A nanobody against a Nudix hydrolase domain

The starting design was a 119-residue nanobody that lay with its CDR3 loop along a strand of the target, a Nudix hydrolase domain-containing protein from Pseudomonadota. All structures and binding effects described here, however plausible, were computed and not measured.

Target sequence: MSVDKACPVVLRRREILEILAFEHPLAGLQLVKGSVEPGEPTDVAAARELFEEAGIQGTAVRALGTWRAPATGHLWAFHECHVAQPLPETWVHHAEDDGGHEFRFFWHPLMSEPGAAWHQLFKDALGFIRLSLATPD

Starting nanobody, numbered sequentially along the chain: QVQLVESGGGLVQAGGSLRLSCAASGITDRIVYMGWYRQAPGKERELVAGITLLLGITYYADSVKGRFTISRDNAKNTVYLQMNSLKPEDTAVYYCAAMERGEVYEYYWGQGTQVTVSS

Predicted complex (target, then binder):
Amino acid sequence: MSVDKACPVVLRRREILEILAFEHPLAGLQLVKGSVEPGEPTDVAAARELFEEAGIQGTAVRALGTWRAPATGHLWAFHECHVAQPLPETWVHHAEDDGGHEFRFFWHPLMSEPGAAWHQLFKDALGFIRLSLATPD
Amino acid sequence: QVQLVESGGGLVQAGGSLRLSCAASGITDRIVYMGWYRQAPGKERELVAGITLLLGITYYADSVKGRFTISRDNAKNTVYLQMNSLKPEDTAVYYCAAMERGEVYEYYWGQGTQVTVSS
């Protein structure tokens, strides 16, 4: 089974559970995601993409499952990642992806339904993440 | 394989109500989620309502909150969508979807049922 994408899932608990998301200047609200390289384990890919796109170092600590994105047919591996450093309420990271963009990171309440500002692919991904976290092993 | 059978669609006047049903059959012991999605001509498929089968957590699109209710039969893998105060904007093909726990999580889809709301 060849996995196309890795999605690092960074969670924090305040009064409610929140997930790290970002605003792409051209494409709207998204989650961190990127291509798995040939021969690369998907947990490694998730941590690598987190560093490249968000500028933070994290460690994959739990596999959340492999999901076929209905819009593209791509297989995504989701990994919960822990980050040891304190993270701000928001920050901007310059990512080299697609010619370089400024991604603005924020925290989304996990159980809030994503609104129209969210890219549809990531509305679907949030749906899977919520399902995976709600389904005991 | 999971098989999904929808029923309850039809033509209704604005302000009216319909109840959709979706029954899952086949090997159903690993179904973890069922939901309703809709697609109007020229638009992308969108979530209408969903429910997780273990904890009963529900999700609703903002456009249907307060008007639509998803529910399930606790003894069966059957879900219902009660649609009240229907609007012409609700006109679409409504699809039942289910997701199984497995090596790859993906949706299984029903054939769809047409809902048409006349003004």

In CDR3, the binder's Y105 formed backbone hydrogen bonds with target T66 and R68 and rested against W67 and F128. Around it, V104 met target M1 and L75, E106 made a salt bridge with R68, and Y107 lay against P70. The binder's V32, Y33 and M99 gathered around L131 on a target helix, while framework R45 paired with target D124. Each candidate was compared with the parent sequence, meaning the best design up to that point.

(1) Three mutations, Y to S at position 105, E to Q at position 106 and Y to I at position 107, gave a much poorer predicted binder. It could not be placed reliably on the target. The changes removed the rings that had met target W67, F128 and P70, along with the charge that had paired with R68. Any of these losses could have mattered.

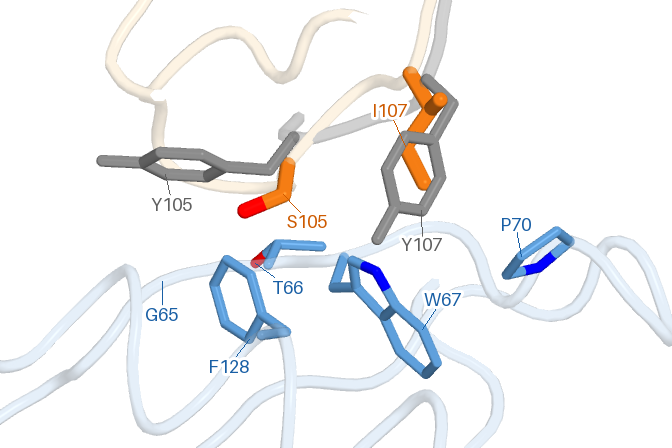
Y to S at position 105 and Y to I at position 107, overlaid on the parent's pose near target W67, P70 and F128, with old side chains gray, new ones orange and target residues blue. Only one of the repeated predictions is pictured each time, with dashes for its possible hydrogen bonds; only those that persist from model to model count as bonds in the text.

(2) With M to L at position 99, the candidate was a far poorer predicted binder. M99, in CDR3, had nestled against target F128 and L131, and the mutant had no dependable pose. Leucine is similarly hydrophobic but branched, which may have fitted badly in these surroundings, though the contacts did not explain so large an effect.

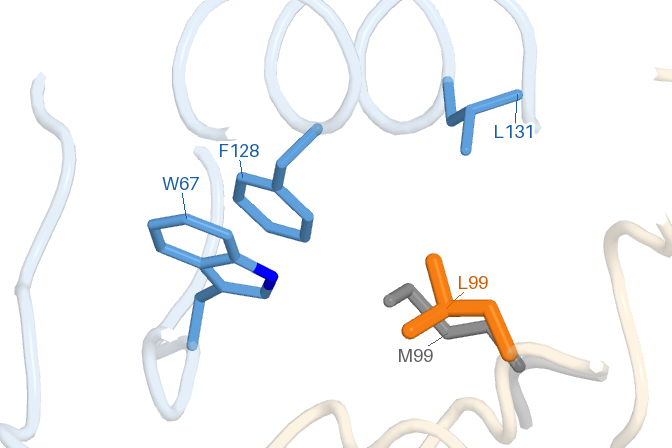
M to L at position 99, with target W67, F128 and L131.

(3) Changing V to S at position 104 produced a much poorer predicted binder. The valine had sat against the nonpolar side chains of target M1 and L75, and with serine the modelled complex became uncertain. A small, polar residue probably could not cover that patch.

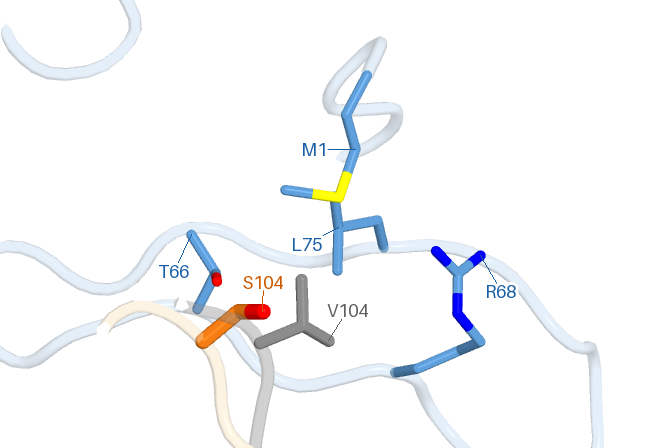
V to S at position 104, with target M1, T66, R68 and L75.

(4) This candidate combined R to S at position 30, Y to W at position 33 and L to T at position 53, and it was a better predicted binder. Positions 30 (CDR1) and 53 (CDR2) had no lasting contact with the target before or after, and W33 only grazed target L131, where Y33 had packed. The gains came elsewhere: framework Y37 met target D124 and hydrogen-bonded to it, and framework K65 reached target E113. The nanobody may have settled slightly differently, but no single mutation could be credited. All three entered the parent sequence.

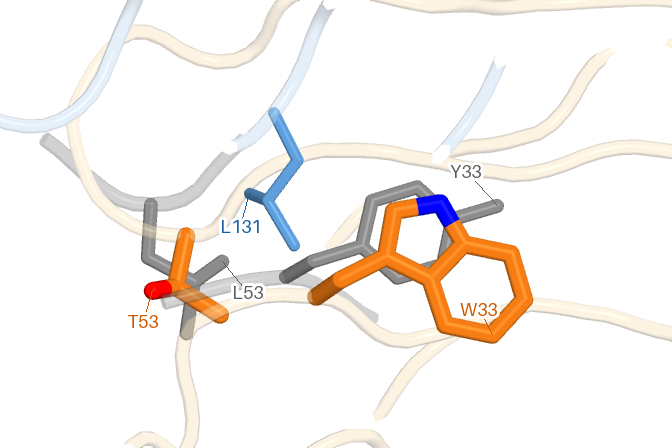
Y to W at position 33 and L to T at position 53, with target L131.

(5) After E to V at position 103, the candidate was neither a better nor a poorer predicted binder. The CDR3 glutamate had leaned on target M1 without forming a salt bridge, and valine brushed M1 and T66. The charge seemed to contribute little, and the parent sequence kept E103.

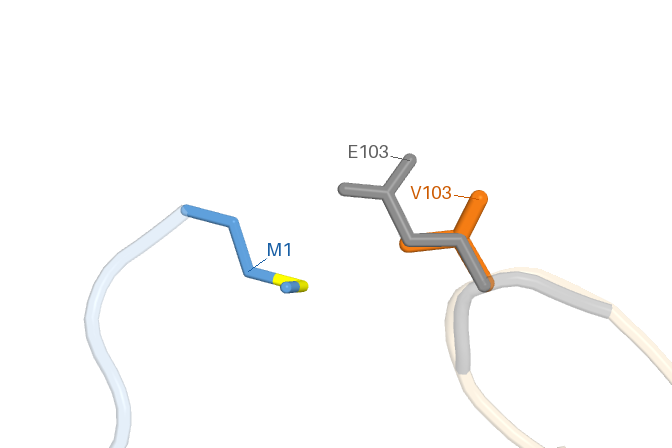
E to V at position 103, with target M1.

(6) The mutation R to N at position 101 made a much poorer predicted binder. In the parent sequence, this CDR3 arginine touched target T135 and P136 only lightly. The shorter, neutral asparagine kept no regular contact, and the binder's W109 also lost its hold on target P70. Arginine may have helped position the loop, since its own faint contacts hardly accounted for the drop.

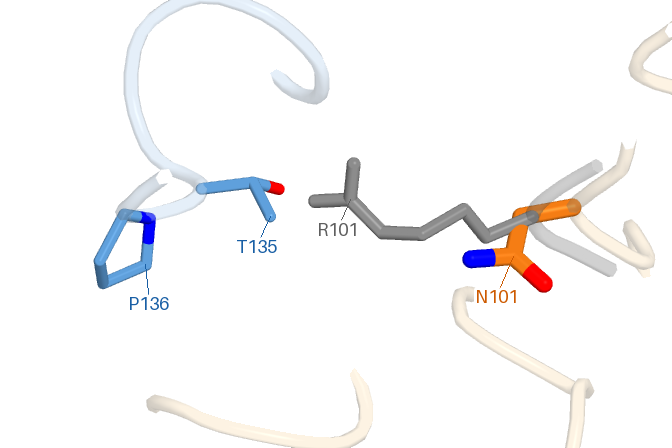
R to N at position 101, with target T135 and P136.

(7) A far poorer predicted binder resulted from Y to D at position 107. In the parent sequence, Y107 hydrogen-bonded to target W67 and lay against both W67 and P70. With aspartate, no trustworthy pose emerged. A short, charged side chain was probably ill suited to these largely nonpolar rings.

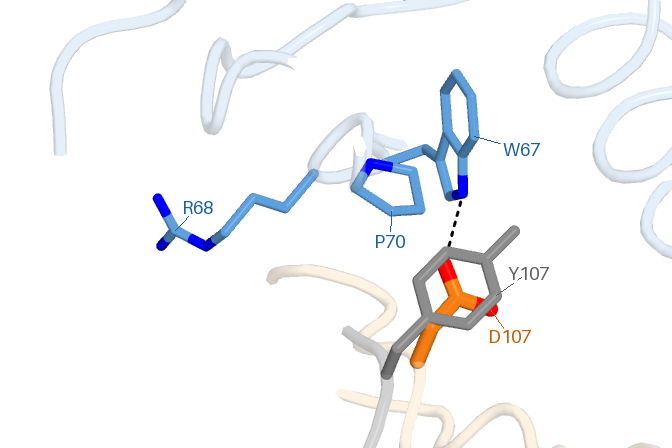
Y to D at position 107, with target W67, R68 and P70.

(8) M to L at position 99, now made alongside S30, W33 and T53, gave a better predicted binder. Here M99 had rested against target W67 and F128, whereas L99 only skimmed W67 and L131, so added contact did not explain the gain. The same mutation had been very costly in candidate 2, which showed that its effect depended on the rest of the binder. L99 was carried into the parent sequence.

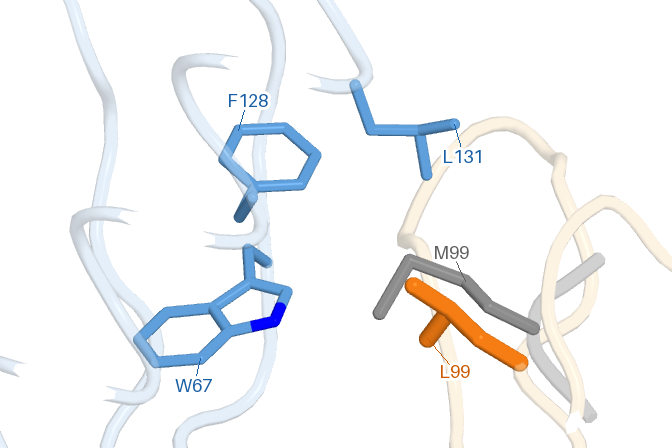
M to L at position 99, with target W67, F128 and L131.

(9) Together, V to W at position 32, Y to W at position 105 and E to L at position 106 yielded a much poorer predicted binder. Its position on the target was unresolved. Bulky tryptophans replaced the valine beside target L131 and the tyrosine beside W67 and F128, while leucine could not keep the salt bridge to R68. Crowding, the lost charge or both could have been responsible.

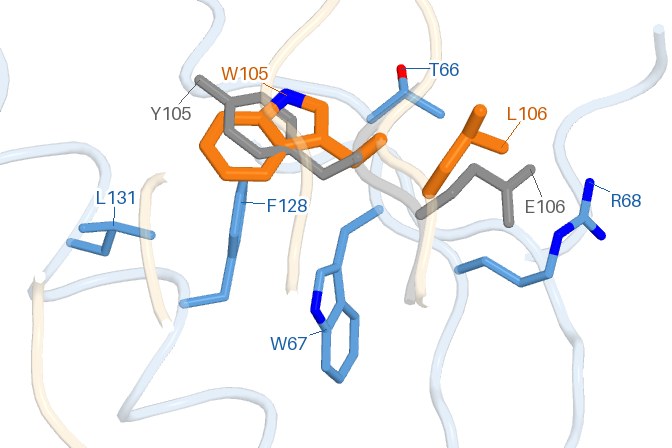
Y to W at position 105 and E to L at position 106, overlaid on the parent's pose near target W67, R68 and F128.

(10) The candidate carrying T to I at position 52, Y to V at position 105 and E to W at position 106 was a far poorer predicted binder. It too lacked a credible pose. T52, in CDR2, had touched target L131, Y105 had offered a ring to W67 and F128, and E106 had paired with R68. As in candidates 1 and 9, positions 105 and 106 changed together, so their effects could not be separated.

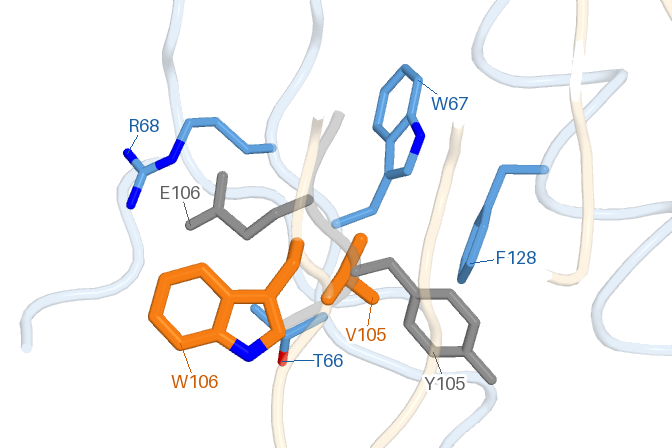
Y to V at position 105 and E to W at position 106, overlaid on the parent's pose near target W67, R68 and F128.

(11) With L to F at position 99 came a much poorer predicted binder. Leucine had made only glancing contact with target W67 and L131, and the phenylalanine version could not be placed with any certainty. Light contact evidently did not guarantee spare room, and the rigid ring may have been too large.

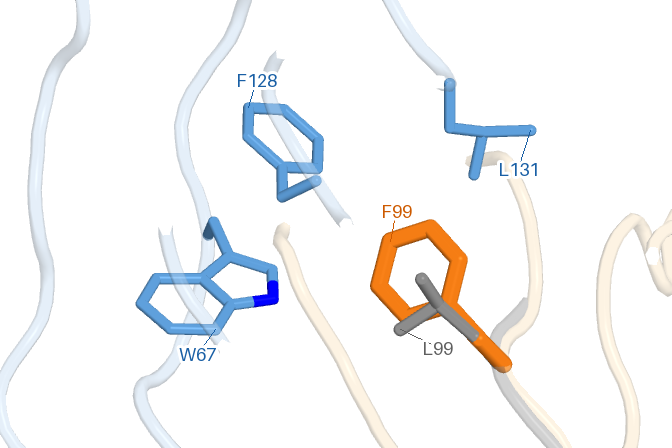
L to F at position 99, overlaid on the parent's pose near target W67, F128 and L131.

(12) Mutating Y to N at position 107 gave a far poorer predicted binder. No reliable complex replaced the one in which tyrosine had met target W67 and P70. Asparagine is neutral and can form hydrogen bonds, so the aspartate's charge in candidate 7 was unlikely to be the whole problem. The missing ring was a more probable common cause.

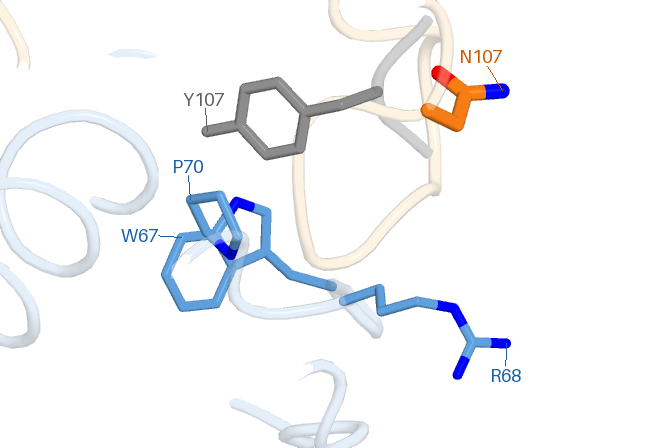
Y to N at position 107, with target W67, R68 and P70.

(13) T to Y at position 58, V to I at position 104 and Y to F at position 105 gave about as good a predicted binder as the parent sequence. I104 still met target M1 and L75, and F105 kept the backbone hydrogen bonds and the contacts with W67 and F128, suggesting that the tyrosine hydroxyl was dispensable. In CDR2, Y58 grazed target R130 as well as the E113 that T58 had brushed. The binder's L55 newly reached target A134 and T135, and its Y59 reached P114, with no net benefit. None of the mutations was kept.

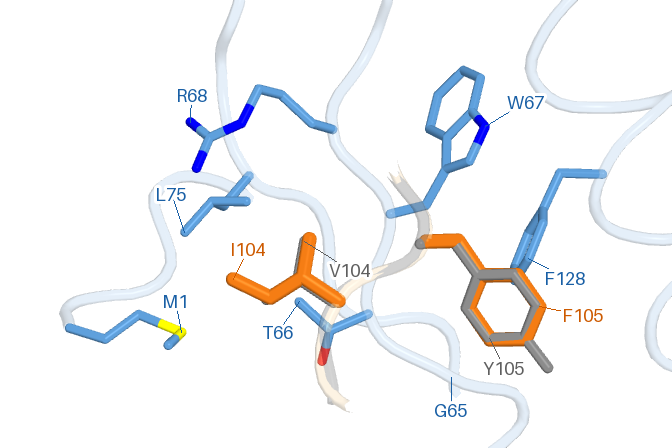
Y to F at position 105 and V to I at position 104, with target M1, W67, L75 and F128.

(14) The single mutation Y to H at position 105 made a poorer predicted binder. Histidine preserved the backbone hydrogen bonds and the contacts with target W67 and F128. It even added a hydrogen bond to the backbone of T66, while the binder's Y59 gained contact with target P114. The smaller, more polar ring probably suited its aromatic neighbours less well, outweighing those additions.

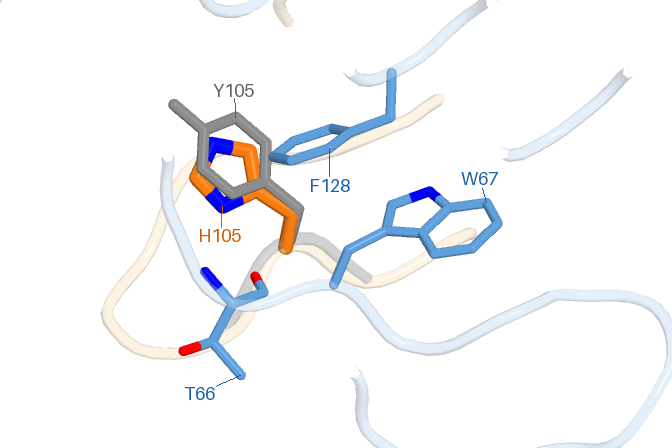
Y to H at position 105, with target T66, W67 and F128.

(15) E to V at position 103, repeated with L99 present, again left the candidate a comparable predicted binder. Glutamate and valine each made only slight contact with target T66, as might be expected at a tolerant edge of the interface. E103 stayed.

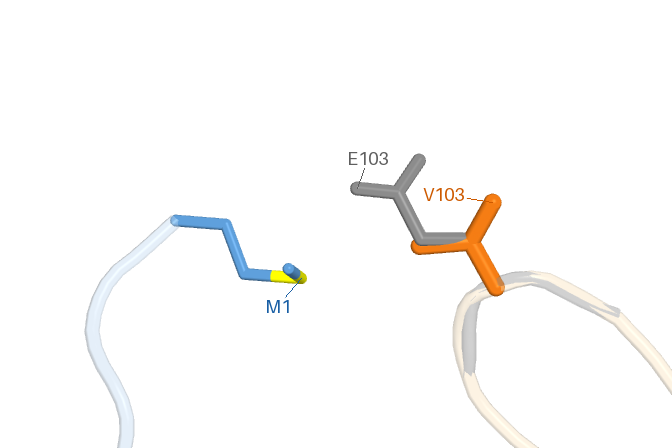
E to V at position 103, with target M1.

(16) Combining Y to R at position 59, Y to W at position 105 and Y to L at position 107 produced a much poorer predicted binder. In CDR2, Y59 had rested on target E113. R59 formed a salt bridge with it and a hydrogen bond to the M111 backbone, but also pressed against the like-charged R130. W105 kept the tyrosine's contacts and extended to target S132 and T135, while L107 held P70 but lost W67. Elsewhere, the binder's W33 gained contact with target L131, and its R101 with T135 and P136. However, Y37 lost its hydrogen bond to target D124, and T52 left L131. Repulsion, a shifted pose or the missing ring at 107 could each have offset the new contacts.

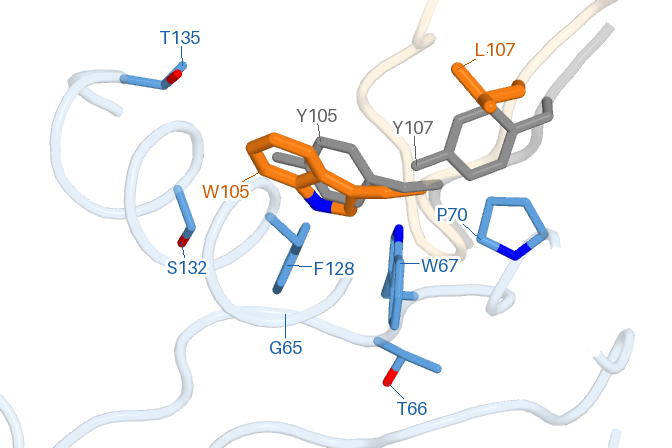
Y to W at position 105 and Y to L at position 107, with target W67, P70, F128, S132 and T135.

The best design overall was candidate 8, with S30, W33, T53 and L99. It was a far better predicted binder than the starting design, although its modelled interface was only moderately certain.

Final sequence: QVQLVESGGGLVQAGGSLRLSCAASGITDSIVWMGWYRQAPGKERELVAGITTLLGITYYADSVKGRFTISRDNAKNTVYLQMNSLKPEDTAVYYCAALERGEVYEYYWGQGTQVTVSS

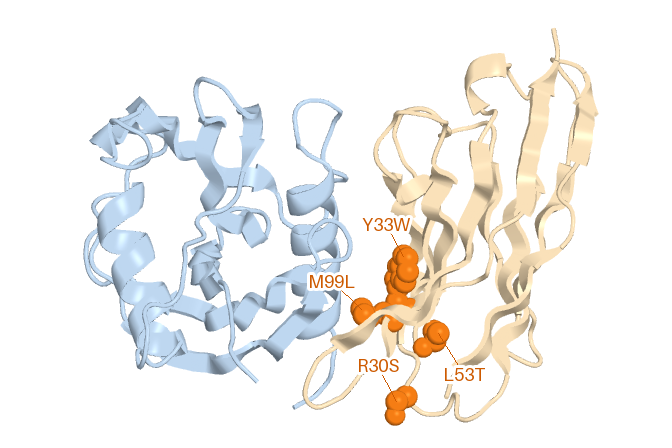
The whole final complex, with the target pale blue, the binder pale orange and side chains that differ from the start shown as orange spheres.

For this target, the predictions favored a CDR3 paired backbone to backbone with the strand at T66 to R68. They preferred a nonpolar V or I at binder position 104 for target M1 and L75, a Y or F ring at 105 for W67 and F128, and tyrosine at 107 for W67 and P70. Glutamate at 106 complemented target R68, though it was never changed alone. Arginine was preferred to asparagine at 101, and position 103 accepted E or V. Leucine helped at 99 only once S30, W33 and T53 were present.

Beyond CDR3, the favored design set the binder's V32 and T52 against target L131, with framework Y37 hydrogen-bonded to D124, K65 paired with E113 and W109 against P70. The predictions argued against small polar residues at 104 or 107, phenylalanine at 99, histidine at 105, and replacing Y105 and E106 together. Extra contacts alone did not ensure a better predicted binder.